User: A proline in a Cys-Pro-Tyr-Cys motif marks the site on glutaredoxin that this three-helix, 66-residue minibinder is designed to cover.

Target: MPKIEIYTTRICPYCLRAKALLSDKGVGFKEIDVNAGPDLRQEMMKRANGGYTVPQIFINEEHIGGCDDLYALERAGQLDGKLAV

Starting binder: SPQEFRNMLRINAYMAGIEALAEAGDREGARELIRRYIEFYKETHDDMTDERAEYMIRIIEDIVLN

Modelled complex:
Amino acid sequence: MPKIEIYTTRICPYCLRAKALLSDKGVGFKEIDVNAGPDLRQEMMKRANGGYTVPQIFINEEHIGGCDDLYALERAGQLDGKLAV
Amino acid sequence: SPQEFRNMLRINAYMAGIEALAEAGDREGARELIRRYIEFYKETHDDMTDERAEYMIRIIEDIVLN
């Protein structure tokens, strides 16, 4: 099973949209609410090379990007390959 | 970008306002603000259709009011 982490806020539409795609693929993911602790947005920014918007998605430690980046992989037929490892 | 940052600040303000209204028991106020929040999202995100927006409104209402 792939290790998937997604940084979110609670009622973020693009976060909900990204999670819907991952759920449709039948994979589990760890959701990290950046508001749940004082340092979580900064931790996200470090891992995302300065990206400060949510969502930020990581698959097996690889930074995928945000919702648009996840859907671009799907449109290119590349998301299944990343999820298989 | 400065515009992306300002949009993020507005989104955070909408979320805080929605949660405050729900906590105060103002369910109709929360519903109205959720609709305004999603309208803002549609204005700034080209791929948000009316059908998708209504779906998001219902999910957000369920999250904050139930």

How are its variants judged?

Expert: All structures and shifts in binding here come from computation, not experiment. Each variant is built from and compared with the reference, meaning the best design so far, initially the starting binder.

User: Binder Glu19, in helix 1, forms a salt bridge with target Arg10. Is binding weaker or stronger with E19F?

Expert: Far weaker, by prediction. No reliable bound arrangement emerges. Phenylalanine cannot pair with arginine's charge, and this design may have nothing to make up for the loss.

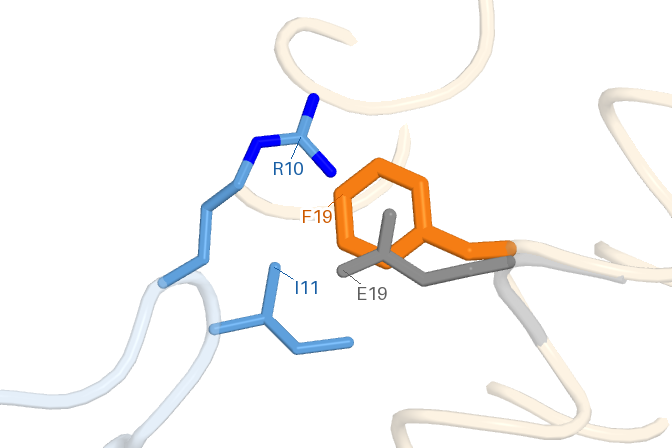
E19F overlaid on the reference pose, with the old side chain gray, the new one orange and target Arg10 and Ile11 blue. The close-ups each come from a single predicted structure, whose polar contacts are dashed; the description keeps to bonds found in a majority of the models.

User: Suppose R36E is introduced in helix 2, where binder Arg36 has no consistent target contact. What happens?

Expert: Predicted binding changes little, so the reference stays. Glu36 also makes no lasting contact, which may explain why the charge reversal is tolerated. Elsewhere, binder Glu4 settles against target Tyr52.

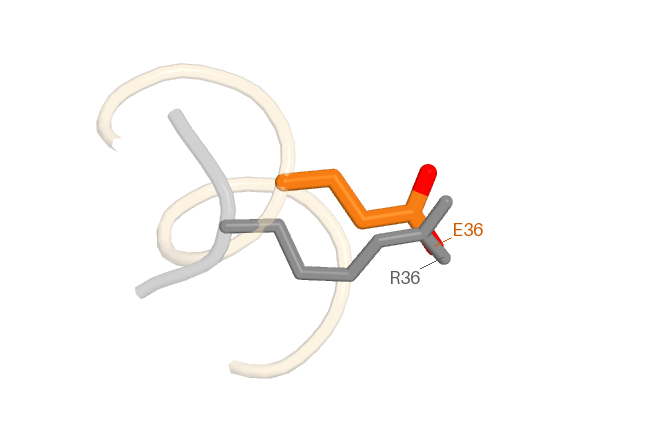
R36E, with no target residue near enough to draw.

User: Binder Glu4 grazes target Tyr52, while binder Tyr37 lies against target Ile11 and Pro13 and hydrogen-bonds to the former's backbone. Does E4K with Y37F damage binding?

Expert: It does; predicted binding suffers badly. The binder cannot be placed with confidence. Losing the hydrogen-bonding hydroxyl is a plausible cause, but the charge reversal may contribute.

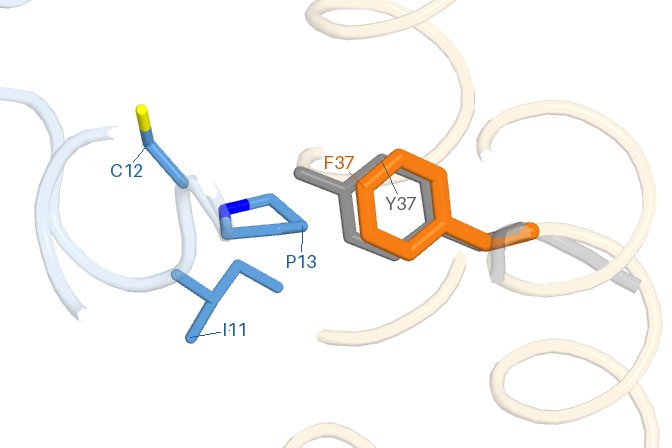
Y37F overlaid on the reference pose, beside target Ile11, Cys12 and Pro13.

User: Y37I replaces that same tyrosine, and I63W replaces a helix 3 residue that touches target Arg10 and Leu16, with a backbone hydrogen bond to Arg10. Weaker or stronger together?

Expert: Much weaker in the prediction. The pose is too uncertain to show new contacts. Either the missing tyrosine or the bulky tryptophan could be responsible.

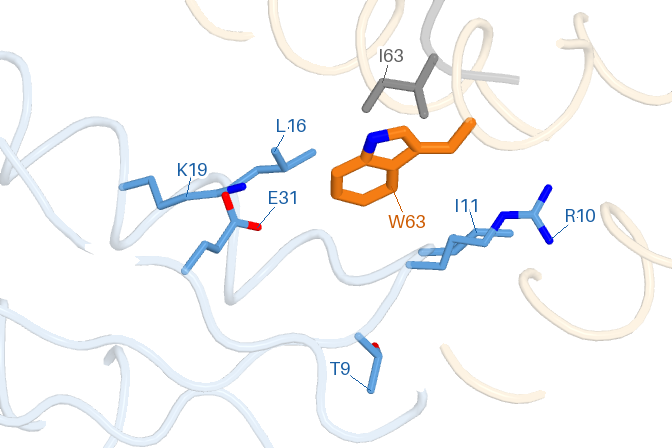
I63W among target residues including Arg10, Ile11 and Leu16.

User: Binder Met56, in helix 3, rests on target Pro13, Leu16 and Arg17. What would M56F do?

Expert: Binding is expected to improve greatly, and this becomes the reference. Phe56 keeps Pro13 and Leu16 but leaves Arg17, while binder Met48 gains contact with Pro13. The benefit may come from better packing around the proline rather than a need for a ring.

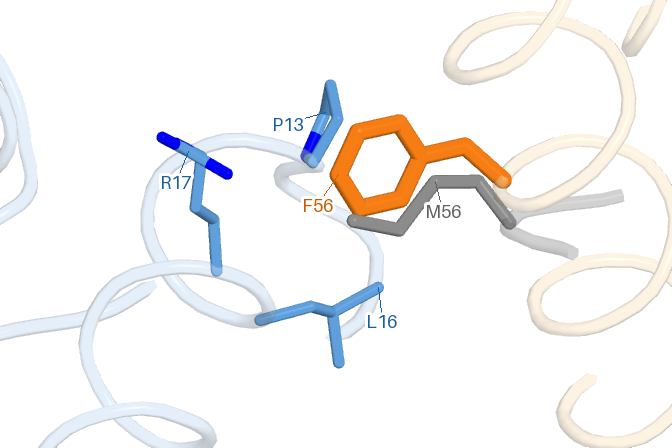
M56F beside target Pro13, Leu16 and Arg17.

User: Assess whether Y37Q with R52M hurts. Binder Tyr37 holds target Ile11 and Pro13, and binder Arg52 sits near the like-charged target Arg17.

Expert: It does; modelled binding falls sharply. Gln37 keeps only Pro13, and Met52 brushes target Ala20. The binder shifts, its Phe5 and Met8 losing interactions with target Tyr52. Any relief of repulsion seems outweighed, though this pair cannot separate the causes.

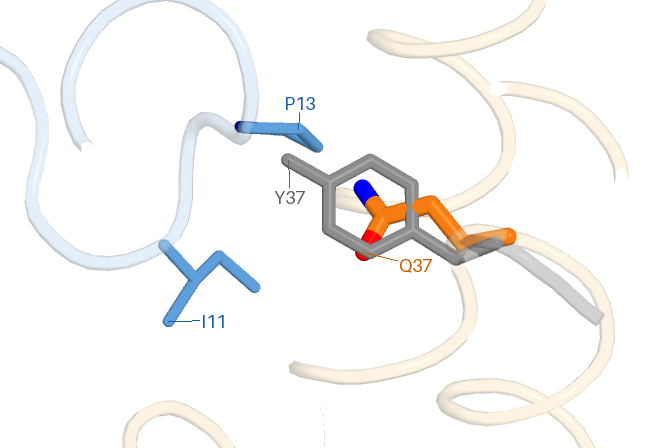
Y37Q near target Ile11 and Pro13, with the old binder overlaid on the new pose.

User: With Phe56 in place, E19F again removes the salt bridge to target Arg10. Weaker or stronger?

Expert: Far weaker, as computed. Again there is no dependable pose, suggesting that Phe56 cannot compensate for the lost charge pair.

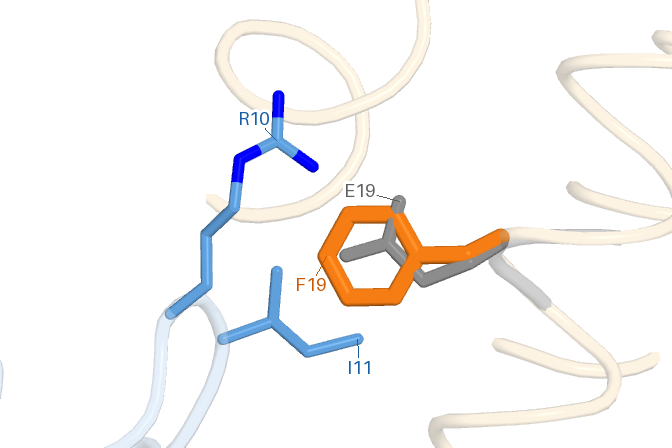
E19F overlaid on the reference pose, near target Arg10 and Ile11.

User: Suppose Y37Q alone replaces the tyrosine on target Ile11 and Pro13. What follows?

Expert: Binding is predicted to weaken greatly. Gln37 touches Pro13 but loses both the packing and the hydrogen bond at Ile11. The pose shifts, moving binder Met8 from target Tyr52 to Tyr14. This mutation is damaging without R52M, probably because the tyrosine orients the binder.

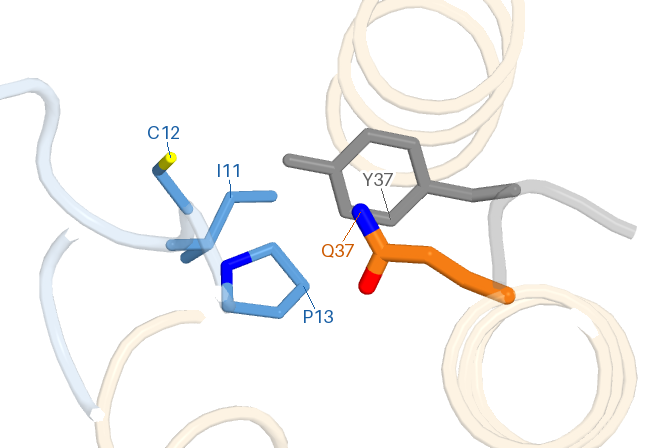
Y37Q beside target Ile11, Cys12 and Pro13.

User: Binder Met15 contacts target Thr9 and Ile11. Binder Asp47, in a loop, touches and hydrogen-bonds to target Tyr14, near target Asp68. Is M15R with D47I harmful?

Expert: It is; predicted binding drops steeply. Arg15 hydrogen-bonds to Thr9 but approaches the positive target Arg41, and Ile47 touches Tyr14 without a hydrogen bond. Binder Tyr37, Met48 and Phe56 lose some packing too. Repulsion, the lost bond or both may be at fault.

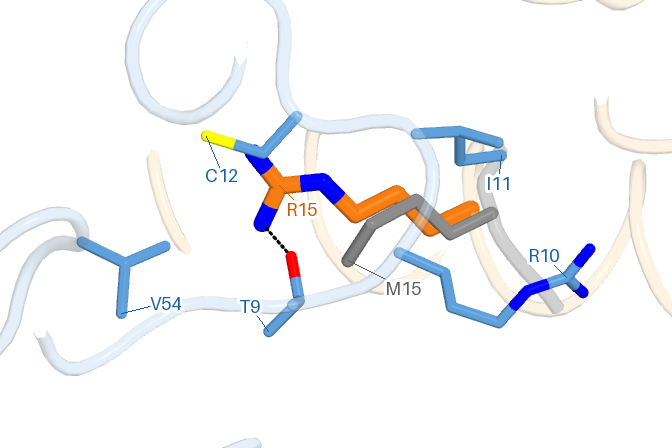
M15R among target residues including Thr9, Ile11 and Cys12.

User: Weaker or stronger with Y37M, in place of the ring against target Ile11 and Pro13?

Expert: Weaker, the prediction says. Met37 retains only Pro13, and the binder shifts. A flexible, nonpolar chain may replace some of the ring's packing, but it cannot donate the hydrogen bond.

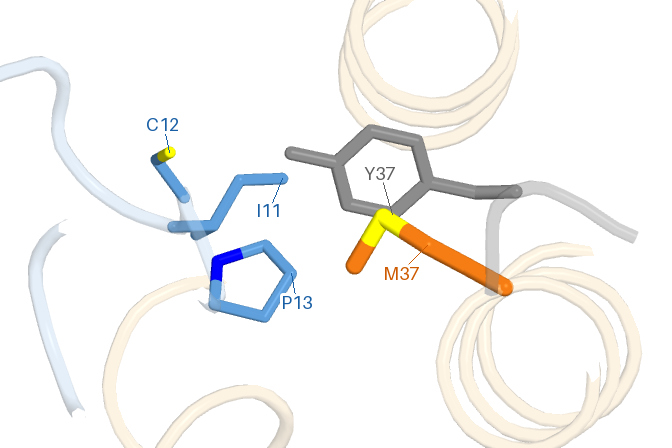
Y37M next to target Ile11, Cys12 and Pro13.

User: Binder Asn12, in helix 1, only just reaches target Arg41. What happens with N12W?

Expert: Expect much weaker binding. Trp12 lies against Arg41, but binder Phe56 loses target Leu16. Accommodating the large ring may disturb the fit elsewhere.

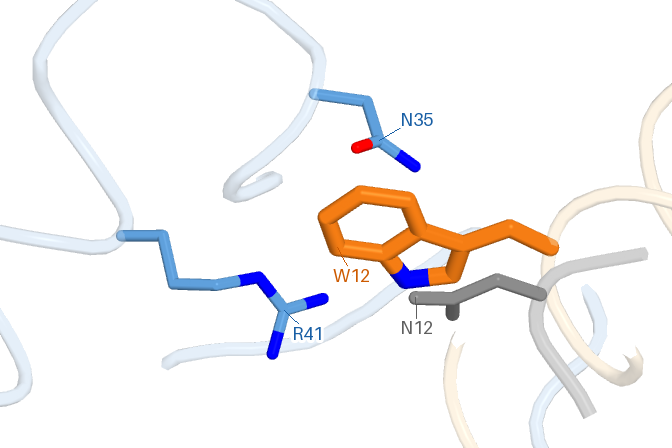
N12W beside target Asn35 and Arg41.

User: Binder Met15 rests on target Thr9 and Ile11, and binder Ile38 skims target Pro13. Does M15L with I38E impair binding?

Expert: It does, severely, in the prediction. No trustworthy pose results. A charge beside the nonpolar proline could be costly, but so could leucine's branched shape.

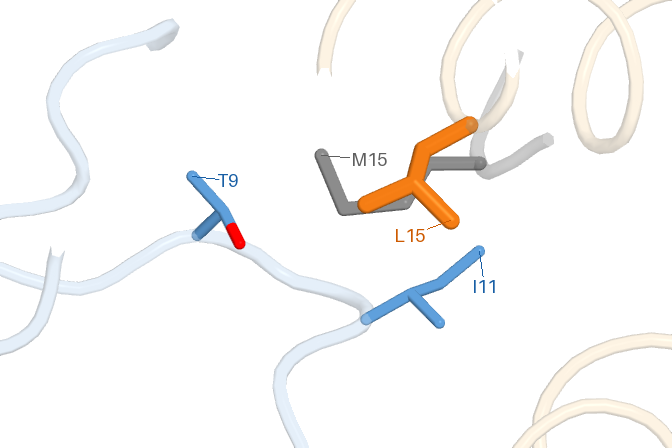
M15L near target Thr9 and Ile11.

User: Take Y37I by itself, replacing the tyrosine bonded to target Ile11. Weaker or stronger?

Expert: Far weaker, as modelled, even without I63W. The binder's placement becomes uncertain. Short, branched isoleucine has no hydroxyl and probably lacks the reach this position needs.

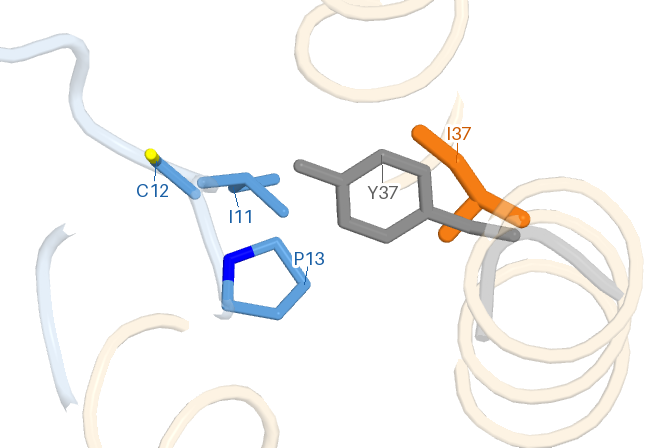
Y37I with target Ile11, Cys12 and Pro13.

User: Suppose I38N changes the helix 2 residue that lightly touches target Pro13. What happens?

Expert: Predicted binding weakens drastically. No convincing pose remains, and such a light contact hardly explains it. Binder Ile38 may support the helix bundle in a way a polar residue cannot.

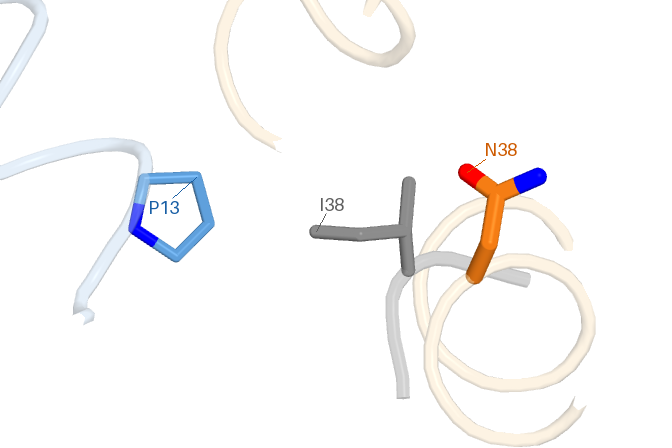
I38N overlaid on the reference pose, near target Pro13.

User: Does N12F, replacing the asparagine at the edge of target Arg41, damage binding?

Expert: It does; computed binding suffers greatly. Phe12 finds no stable target contact. As with tryptophan, a ring seems ill suited to this polar spot, though the contacts do not explain so large a loss.

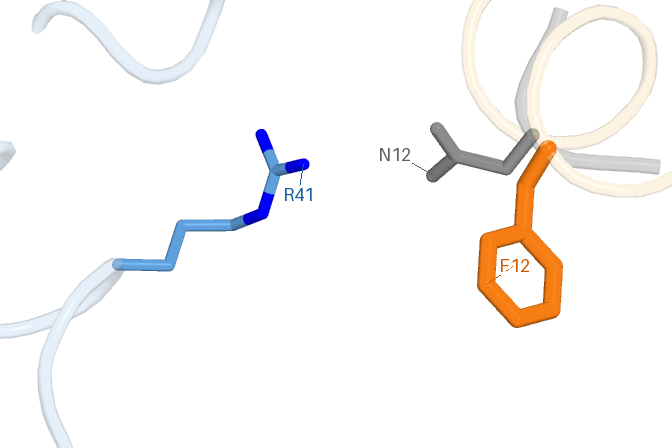
N12F beside target Arg41.

User: N12D changes that same neighbour of target Arg41, and E19F removes the bridge to target Arg10. Weaker or stronger together?

Expert: Stronger, by prediction, and both mutations join the reference. Asp12 forms a salt bridge with Arg41, while Phe19 lies against target Arg10 and Ile11. Since E19F alone fares badly in the same background, N12D makes the difference, perhaps by supplying a replacement charge anchor. Whether Phe19 itself helps is unknown.

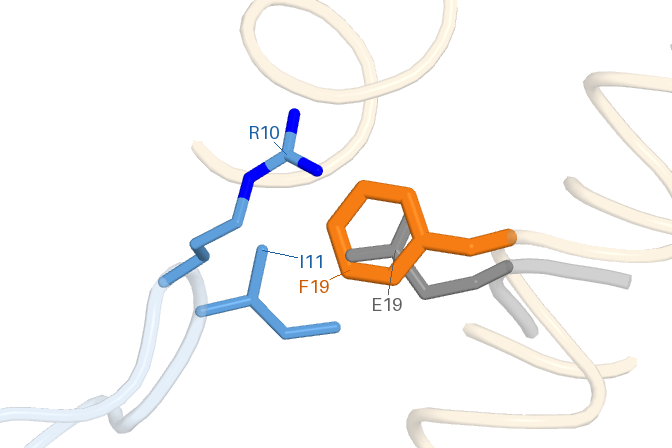
E19F beside target Arg10 and Ile11.

User: Binder Met15 touches target Thr9 and Ile11, and binder Tyr41 touches target Pro13 and Tyr14. What would M15R with Y41F do?

Expert: Little change is predicted, and neither is kept. Both new residues preserve those contacts, though Arg15 sits near the like charge of target Arg41. The ring may be what matters at binder position 41, but opposing effects could also cancel.

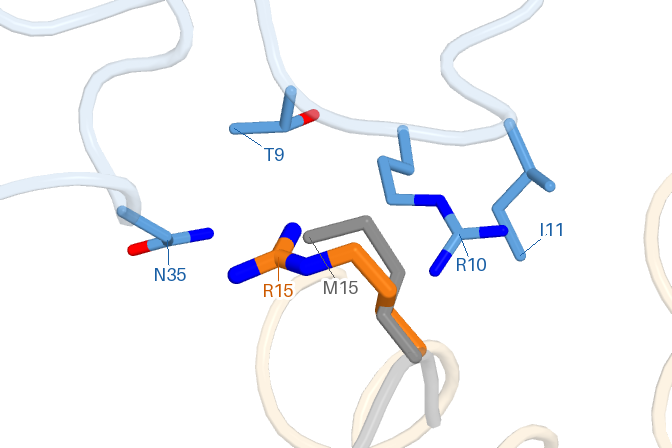
M15R with target Thr9, Arg10, Ile11 and Asn35.

User: Assess whether M15E, replacing the methionine on target Thr9 and Ile11, damages binding.

Expert: It doesn't; predicted binding improves, making this the reference. Glu15 keeps both contacts and adds a hydrogen bond to Thr9. Arginine can also make that bond, so glutamate's advantage may include a negative charge suited to the nearby target arginines.

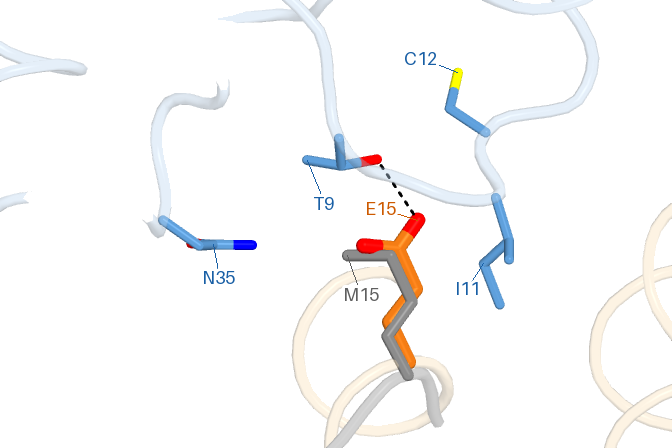
M15E with target Thr9, Ile11, Cys12 and Asn35.

User: Binder Phe56 covers target Pro13 and Leu16. Weaker or stronger with F56Q?

Expert: Neither, as predicted, so Phe56 stays. Gln56 loses Leu16 but touches Pro13 and hydrogen-bonds to its backbone. Binder Ile38 and Arg52 gain packing against target Pro13 and Arg17 respectively. These gains plausibly offset the missing ring.

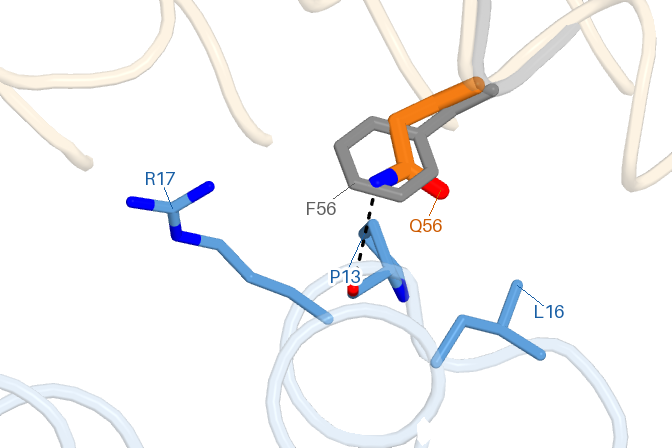
F56Q beside target Pro13, Leu16 and Arg17.

User: Which design is best overall?

Expert: The one carrying N12D, M15E, E19F and M56F. Its predicted binding is far better than the starting binder's, and its interface is modelled with confidence.

Final binder: SPQEFRNMLRIDAYEAGIFALAEAGDREGARELIRRYIEFYKETHDDMTDERAEYFIRIIEDIVLN

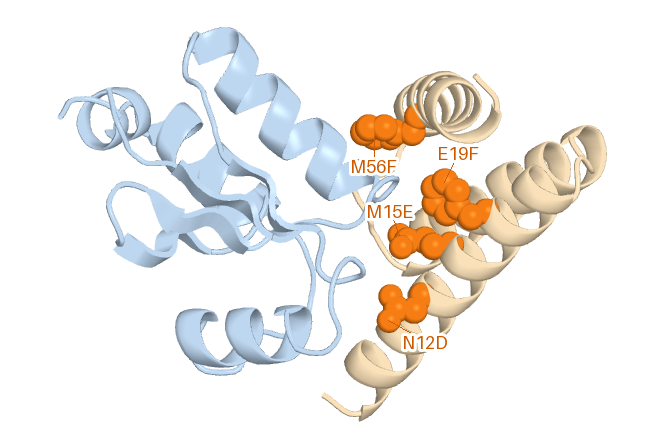
The final complex, with the target pale blue, the binder pale orange and side chains that differ from the start as orange spheres.

User: What does this target want from a binder?

Expert: The predictions favor close packing around target Ile11 and Pro13, anchored by binder Tyr37 and its hydrogen bond to the target backbone. They favor keeping the nonpolar Ile38 next to it. Binder position 56 does better with phenylalanine than methionine, although glutamine matches phenylalanine in the final background. A ring at binder position 41 covers target Pro13 and Tyr14, while binder Phe5 and Met8, never varied, cover target Tyr52.

Along helix 1, the predictions favor acidic side chains: Asp12 facing target Arg41, and Glu15 facing target Thr9. Binder Phe19 is accommodated only in designs that also carry Asp12. They argue against replacing Tyr37, making position 38 polar, putting a large ring at position 12, or giving up the salt bridge to target Arg10 without another charge pair in its place.